Mutations in a minibinder against the Thoeris protein ThsB

The target was the bacterial Thoeris protein ThsB, a TIR-like domain-containing protein.

Target sequence: MPSNYSIFYVDEPFNEYAAGALIQRDYFFYNQLKTWKTQDEQFLFDDIHAKKYDVRDGSDWEGVLKPRIKERLNRADNIILILSEDTFQSRSLKEELEYGIGRLRLPVIVIYTEIREKKDMLVSGKNNMNFKVHYFWNKLPLFKKLKSQVPVLHVPFNKEMVAKALKKNNFVKNTHIKPNNYMLTM

Starting minibinder: LLPLDGPDDDDDLSEETTLESIAEYEAIVAAGNAAGDNSPDMNLNRRGLAFTRAYLPRKRAREA

This is the structural model for those sequences.
């Protein structure tokens, strides 16, 4: 089972044990993945932050957070990018993407928190990503640039599709599939 | 299931596709406005419409 490094936005400093943390920004969606894992043994989320989410806790950036992020990415087999409007605000996203994709070439699973079904990611009747997906890519120019270097699997935010994505062994470090944008067939 | 190659990822959609998308999003947003729908999904359609409308003149300028 691949180890997943999850990327998502929270206001900094962030403490997952504080009141209100479970609904703070995109921690909500990350917590939903953890909940699905707890409820369903077939949901193969192997969260690299499982002991503690502390990569945005207000510690010193150069001496503590940056090394901690890199150490976890070094152990990861892929990246899960939990993508929303809030992602555009992330200051640590640059380091996570440059090191995780640019240096380590980790494949990426992108979960679009505001899109529920596969058909809502495509131009109607065509095999092209629609303008809602392109909207996100244009708001994240570093990701748009780096995603061409690795296989990227795009999924809507629903349990069945995310579970299928997590079971795909093609989206792990050292995979043989070519860098490209991918979607699940069903 | 094995993933298939995704849609063309050069990020360059045709003018015809762009115009068709504008018409589609306009219909979706109009229905959402009439229903008072403020869900995150519907709000993304509103942002998608705005983005698609803005994309068209940039595409025309790039290809001129």
């Amino acid at each position: 089972m691949p180890s997943n490094y999850s990327i998502f936005y929270v206001d900094e400093p962030f403490n997952e044990y504080a009141a209100g943390a479970l609904i703070q920004r995109d921690y909500f969606f990350y917590n939903q993945l953890k909940t699905w894992k707890t409820q369903d043994e077939q949901f193969l989320f192997d969260d690299i932050h499982a002991k503690k989410y502390d990569v945005r806790d207000g510690s010193d950036w150069e001496g503590v957070l940056k090394p901690r992020i890199k150490e976890r990415l070094n152990r990861a087999d892929n990246i899960i990018l939990i993508l929303s409007e809030d992602t555009f605000q992330s200051r640590s996203l640059k380091e996570e993407l440059e090191y995780g994709i640019g240096r380590l070439r980790l494949p990426v699973i992108v979960i679009y928190t505001e899109i529920r079904e596969k058909k809502d990611m495509l131009v109607s009747g065509k095999n092209n990503m629609n303008f809602k997906v392109h909207y996100f890519w244009n708001k994240l120019p570093l990701f748009k640039k780096l995603k061409s270097q690795v296989p990227v699997l795009h999924v809507p935010f629903n349990k069945e599709m995310v579970a299928k994505a997590l079971k795909k062994n093609n989206f792990v470090k050292n995979t043989h599939i070519k860098p490209n944008n991918y979607m699940l067939t069903m | 299931l094995l993933p298939l190659d995704g849609p063309d990822d050069d990020d360059d959609l045709s003018e015809e596709t762009t115009l068709e998308s504008i018409a589609e999003y306009e219909a979706i947003v109009a229905a959402g406005n009439a229903a008072g729908d403020n869900s995150p999904d519907m709000n993304l359609n509103r942002r998608g419409l705005a983005f698609t409308r803005a994309y068209l003149p940039r595409k025309r300028a790039r290809e001129a």

Every structure and binding outcome described here was predicted by computation, and none was measured.

Round 1. The predicted outcome of E20Q for engagement of the target was essentially no change. Glu20, in the binder's first helix, had formed a salt bridge with target Lys126, whereas neutral Gln20 only grazed target Val123 and Ser124. That ion pair therefore seemed dispensable. The starting design remained the running best.

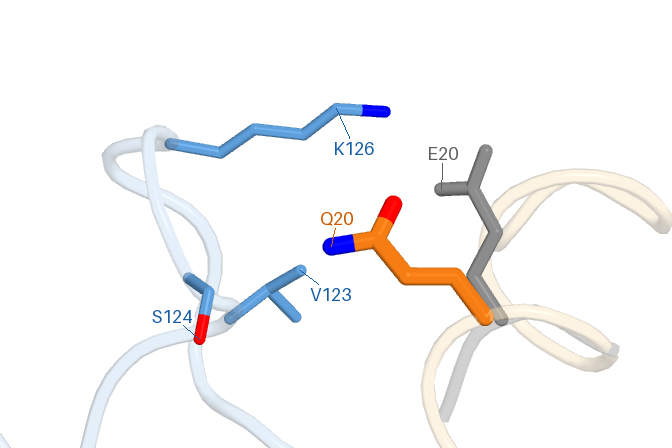
E20Q near target Val123, Ser124 and Lys126, with the old side chain in gray, the new in orange and target residues in blue. In every panel, a dashed line is a polar contact in that particular model; the description keeps to bonds found in a majority of the models.

Round 2. The D9A+T17A variant was predicted to bind far worse. Asp9, in the binder's N-terminal loop, had hydrogen-bonded to target Asn181, while Thr17, in the first helix, had rested against target Val123 and hydrogen-bonded to Lys126. Alanine can make neither side-chain bond. The variant could not be placed reliably on the target, and neither mutation could be blamed alone.

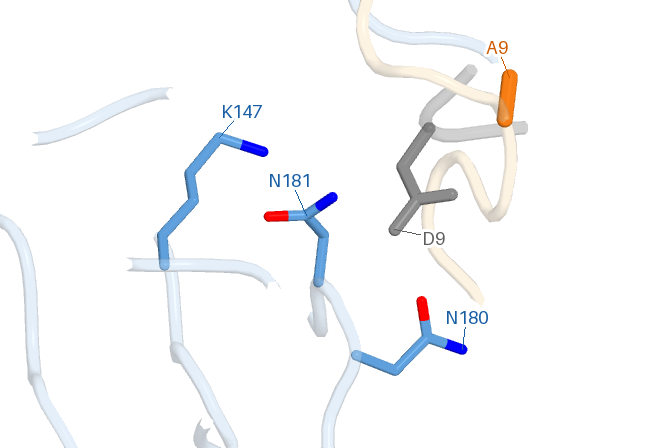
D9A with target Lys147, Asn180 and Asn181.

Round 3. The computed affinity of the L1M variant was about that of the running best. The binder's terminal Leu1 had only brushed target Lys168 and Thr185, and Met1 found no consistent partner. Exchanging hydrophobic side chains at so loosely held a position apparently mattered little.

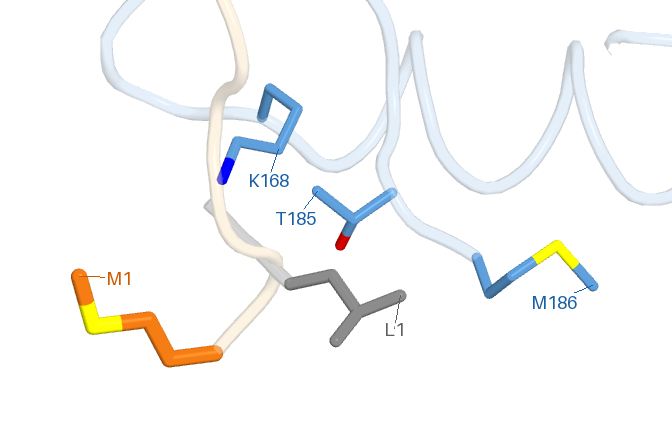
L1M with target Lys168, Thr185 and Met186.

Round 4. For predicted binding, D5E was beneficial. Asp5, in the binder's loop, had scarcely reached the target. Glu5 formed a salt bridge with target Lys118, made a main-chain hydrogen bond with Met183 and lay against Thr185. Binder residues Gly6 to Asp8 gained contacts with target Asn127 and Asn181, although binder Asp41 lost its packing against target Arg116. The extra methylene probably let the carboxylate reach the lysine and helped seat the loop. This variant became the running best.

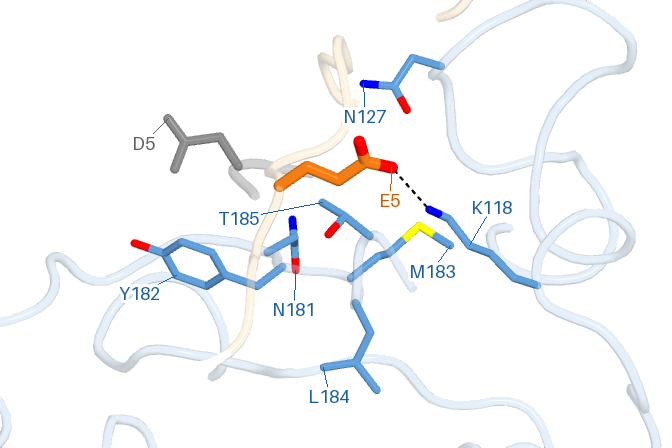
D5E with target residues including Lys118, Asn127, Met183 and Thr185.

Round 5. With L1R in place, the binder was expected to bind about equally well. Like the leucine, Arg1 stayed at the fringe, skimming target Lys168 and now also Asn169. Even a positive charge was accommodated at this terminus, but the mutation was not kept.

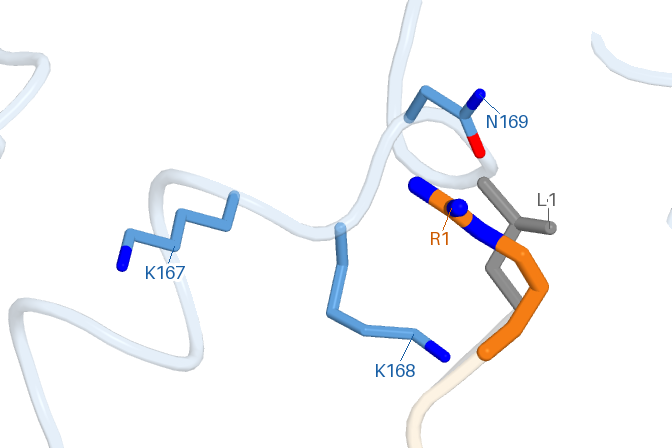
L1R with target Lys167, Lys168 and Asn169.

Round 6. Carrying T18Y, the design was predicted to be a far weaker binder than the running best. Both threonine and tyrosine at this first-helix position touched target Phe131. With tyrosine, however, binder Glu5 lost its salt bridge to target Lys118, and binder Gly6 and Asp8 lost their backbone bonds to target Asn127. The bulky ring may have shifted the binder enough to unseat its loop.

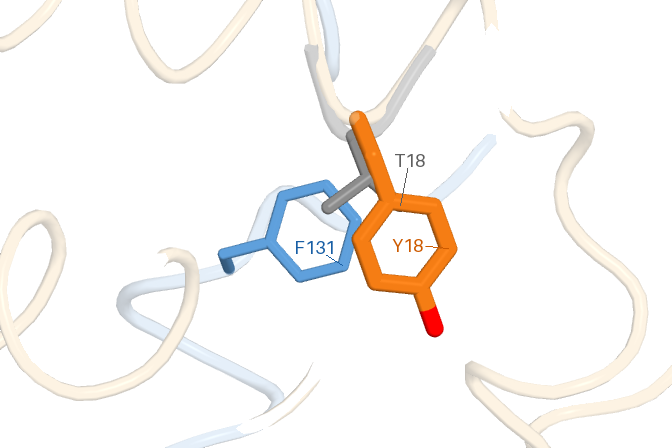
T18Y beside target Phe131.

Round 7. The modelled outcome of P3A+T17E was a large loss. Binder Pro3 had lain against target Thr185 and bonded to it through the backbone, and binder Thr17 had engaged target Val123 and Lys126. No trustworthy bound arrangement emerged for the variant. Both pairs that replaced Thr17 had now fared badly, which suggested a role for its small polar side chain without isolating it.

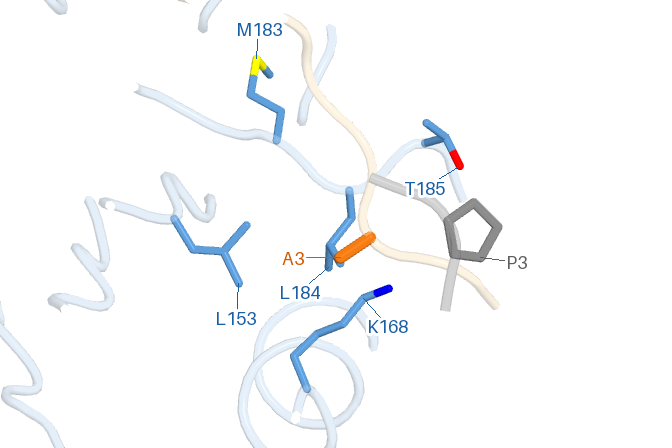
P3A, laid onto the earlier design's pose, with target residues including Lys168, Met183 and Thr185.

Round 8. The D9Y variant bound worse, according to the prediction. Binder Asp9 had only marginal contact with target Asn128 and Trp137 in the running best, and Tyr9 did little more than graze Asn181. Binder Gly6 and Asp8 again lost their hold on target Asn127. The aromatic ring seemed to disturb the neighboring loop while offering little in return.

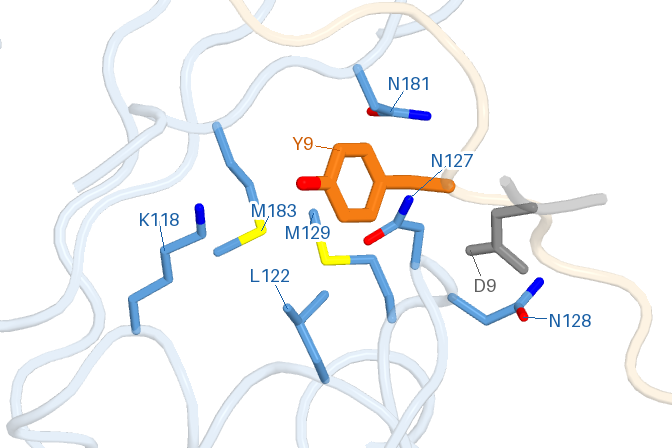
D9Y with target residues including Asn127, Asn128 and Asn181.

Round 9. The predicted affinity of the F51L variant was far lower than that of the running best. Phe51, in the binder's second helix, had nestled among target Phe131, His134, Tyr135 and Asn138. With leucine, the binder's placement became uncertain. A smaller, branched side chain presumably could not replace a flat ring on this largely aromatic surface.

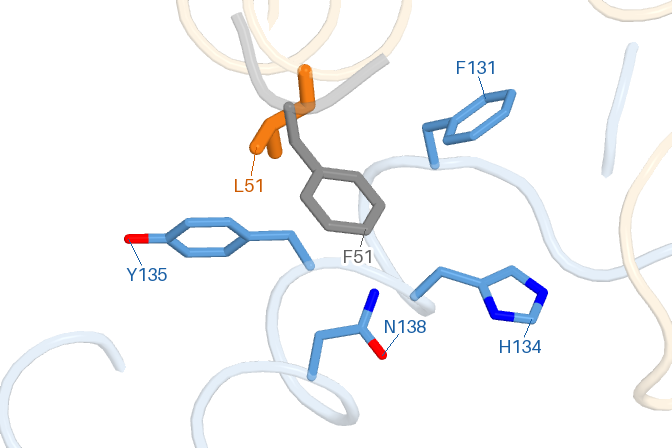
F51L with target Phe131, His134, Tyr135 and Asn138.

Round 10. For computed binding, L2F+L44P was inconsequential. In the binder's loop, Leu2 had touched target Lys168; Phe2 leaned on Lys164 and made a backbone hydrogen bond to Lys168. In the second helix, Leu44 had contacted target Glu114, Ile115, Lys132, Tyr135 and Phe136, of which Pro44 retained Glu114 and Lys132. Binder Asn45 lost its bond to target Lys132, while binder Leu13 reached target His134. Gains may have offset losses, and the pair was not retained.

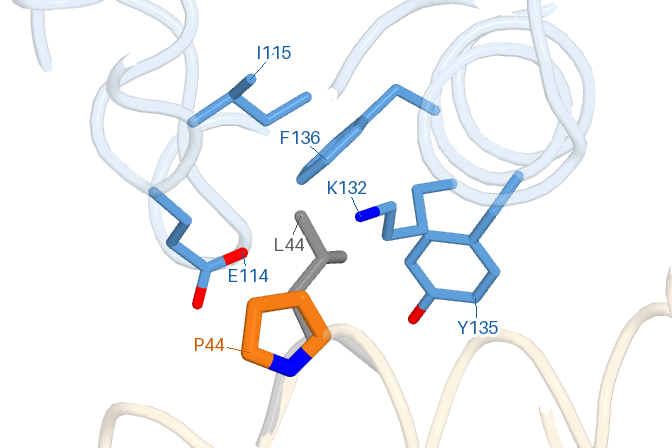
L44P with target Glu114, Ile115, Lys132, Tyr135 and Phe136.

Round 11. With D8S in place, the binder was expected to bind worse. Binder Asp8 had lain against target Asn127 and formed backbone hydrogen bonds with Asn127 and Asn128. Ser8 hardly engaged them, and the bonds from binder Gly6 and Glu20 to target Asn127 and Lys126 also disappeared. In this background, serine apparently held the loop less well.

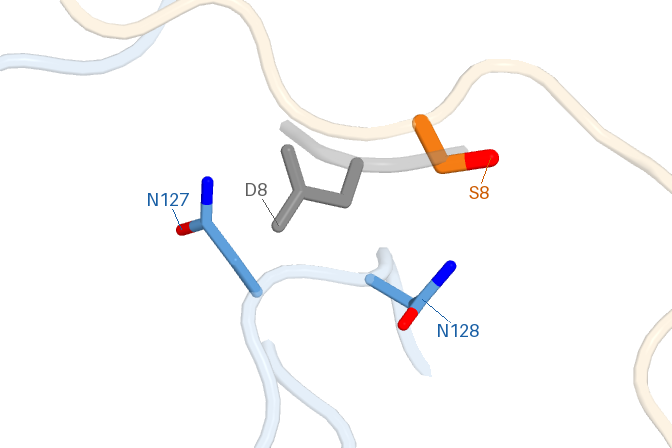
D8S with target Asn127 and Asn128.

Round 12. Carrying P3D, the design was predicted to be a stronger binder and became the running best. Binder Asp3 kept the main-chain pairing with target Thr185 but gave up proline's packing there. Binder Pro7, Asp9 and Asp10 gained contacts with target Met183, Asn128 and His134, respectively, while binder Leu4 and Glu20 lost theirs with target Tyr182 and Lys126. The contacts of Asp3 itself did not explain the gain, though a freer backbone may have let the loop settle.

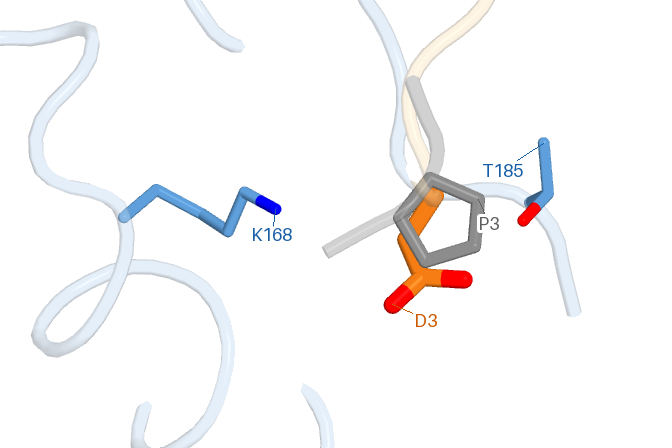
P3D with target Lys168 and Thr185.

Round 13. The predicted outcome of T52I was a loss. Threonine and isoleucine at this second-helix position both touched target Phe131, so the larger, more hydrophobic side chain found no new partner. Binder Asp10 left target His134, and binder Glu20 regained its salt bridge with target Lys126. These shifts offered no clear explanation.

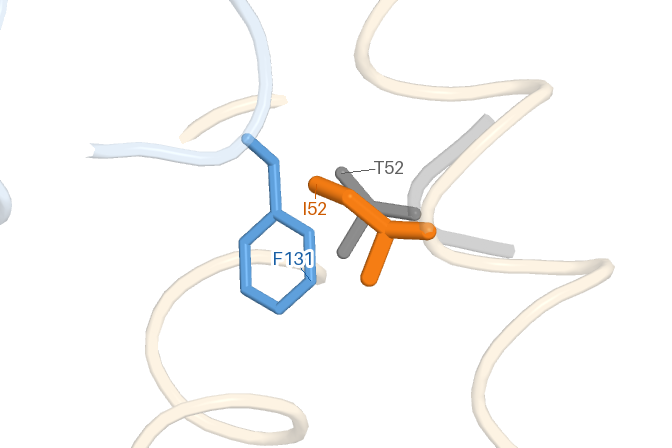
T52I beside target Phe131.

Round 14. The D8S+L13F variant bound better in the prediction and became the running best. Binder Ser8 kept aspartate's main-chain bond with target Asn127, added another with Met129 and hydrogen-bonded to Asn128. Further along the loop, Leu13 had touched target Asn128 and Phe131, whereas Phe13 lay against Phe131 and His134. Binder Leu4 and Pro7 met target Tyr182, though a few other loop contacts lapsed. Aromatic packing plausibly helped, but L13F was never tested alone, and D8S had been unfavorable only in an earlier background.

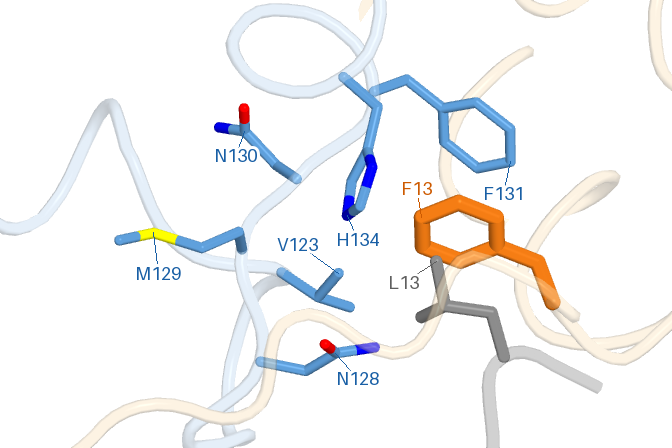
L13F with target residues including Asn128, Phe131 and His134.

Round 15. The modelled affinity of the F13W+T18R variant was far lower than that of the running best. Binder Trp13 kept phenylalanine's partners, target Phe131 and His134, and binder Arg18 still touched Phe131. Yet binder Leu1, Leu4 and Thr17 lost contact with target Ile177, Tyr182 and Val123, respectively. Two enlarged side chains may have crowded Phe131, echoing T18Y, although their effects could not be separated.

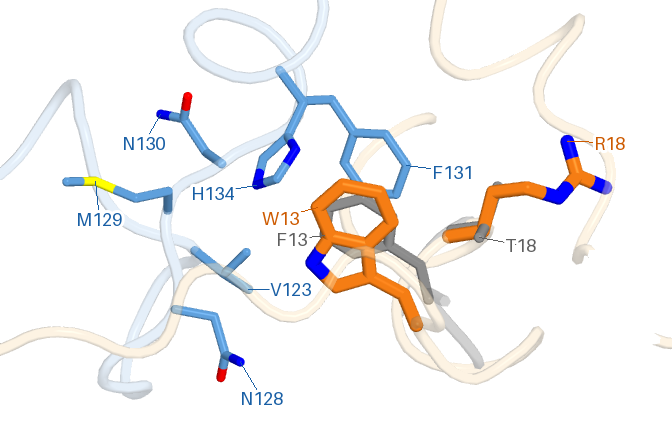
F13W+T18R with target residues including Val123, Phe131 and His134.

Round 16. For predicted binding, D10E+F13L was very harmful. Binder Glu10 made a backbone hydrogen bond to target His134, which Asp10 had only skimmed. Leu13 returned to target Asn128 and Phe131, giving up His134. Binder Ser8 lost its side-chain bond to target Asn128, and binder Asp11 slipped away from His134. The result fitted a preference for phenylalanine at position 13, but D10E may have contributed.

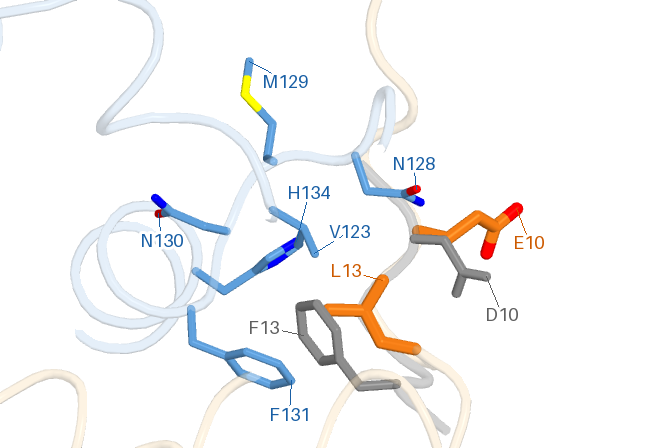
D10E+F13L with target residues including Asn128, Phe131 and His134.

Round 17. With D3P in place, the binder was expected to bind worse. In the running best, binder Asp3 now formed a salt bridge with target Lys168. Proline preserved the backbone bonds to target Thr185 and rested against it, but could not form the ion pair. Binder Leu1 and Glu5 also lost packing against target Ile177 and Met183. Aspartate was thus favored over proline in two backgrounds, perhaps for both its charge and its flexibility.

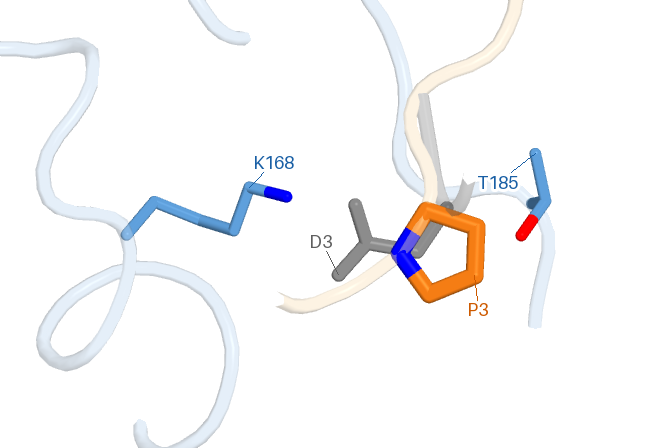
D3P with target Lys168 and Thr185.

The best design overall was that of round 14, carrying P3D+D5E+D8S+L13F. It was predicted to bind far better than the starting design, with a confidently modelled interface.

Final sequence: LLDLEGPSDDDDFSEETTLESIAEYEAIVAAGNAAGDNSPDMNLNRRGLAFTRAYLPRKRAREA

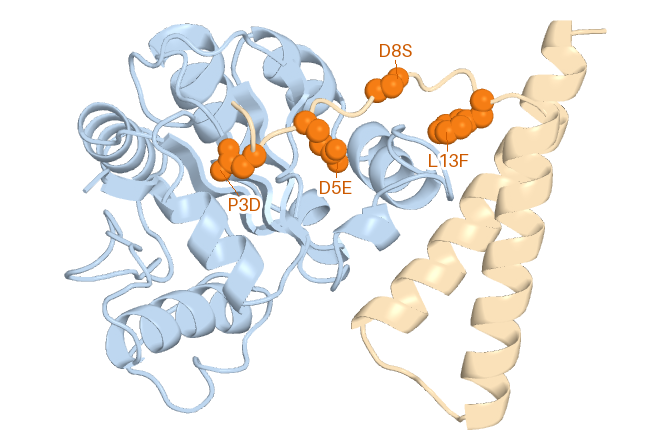
The whole final complex, with the target in pale blue, the binder in pale orange and side chains that differ from the start as orange spheres.

The predictions favored an acidic N-terminal loop held along the target by backbone hydrogen bonds. Binder Asp3 and the longer Glu5 paired with target Lys168 and Lys118, while Ser8, in the company of Phe13, bonded to target Asn127 through Met129. In the final model, binder Asp9 and Asp11 also paired with target Lys147 and Lys144.

Around target Phe131 and His134, the predictions favored phenylalanine at binder position 51 and probably at 13, with small threonines at 18 and 52 and probably at 17 beside target Val123. Binder Arg47 formed salt bridges with target Glu85 and Glu114 but was never varied. Positions 1 and 20 tolerated the changes tried, as did 2 and 44 together. The changes to avoid, on these predictions, were a bulky side chain at 9 or 18, isoleucine at 52, proline at 3 and leucine in place of the ring at 51.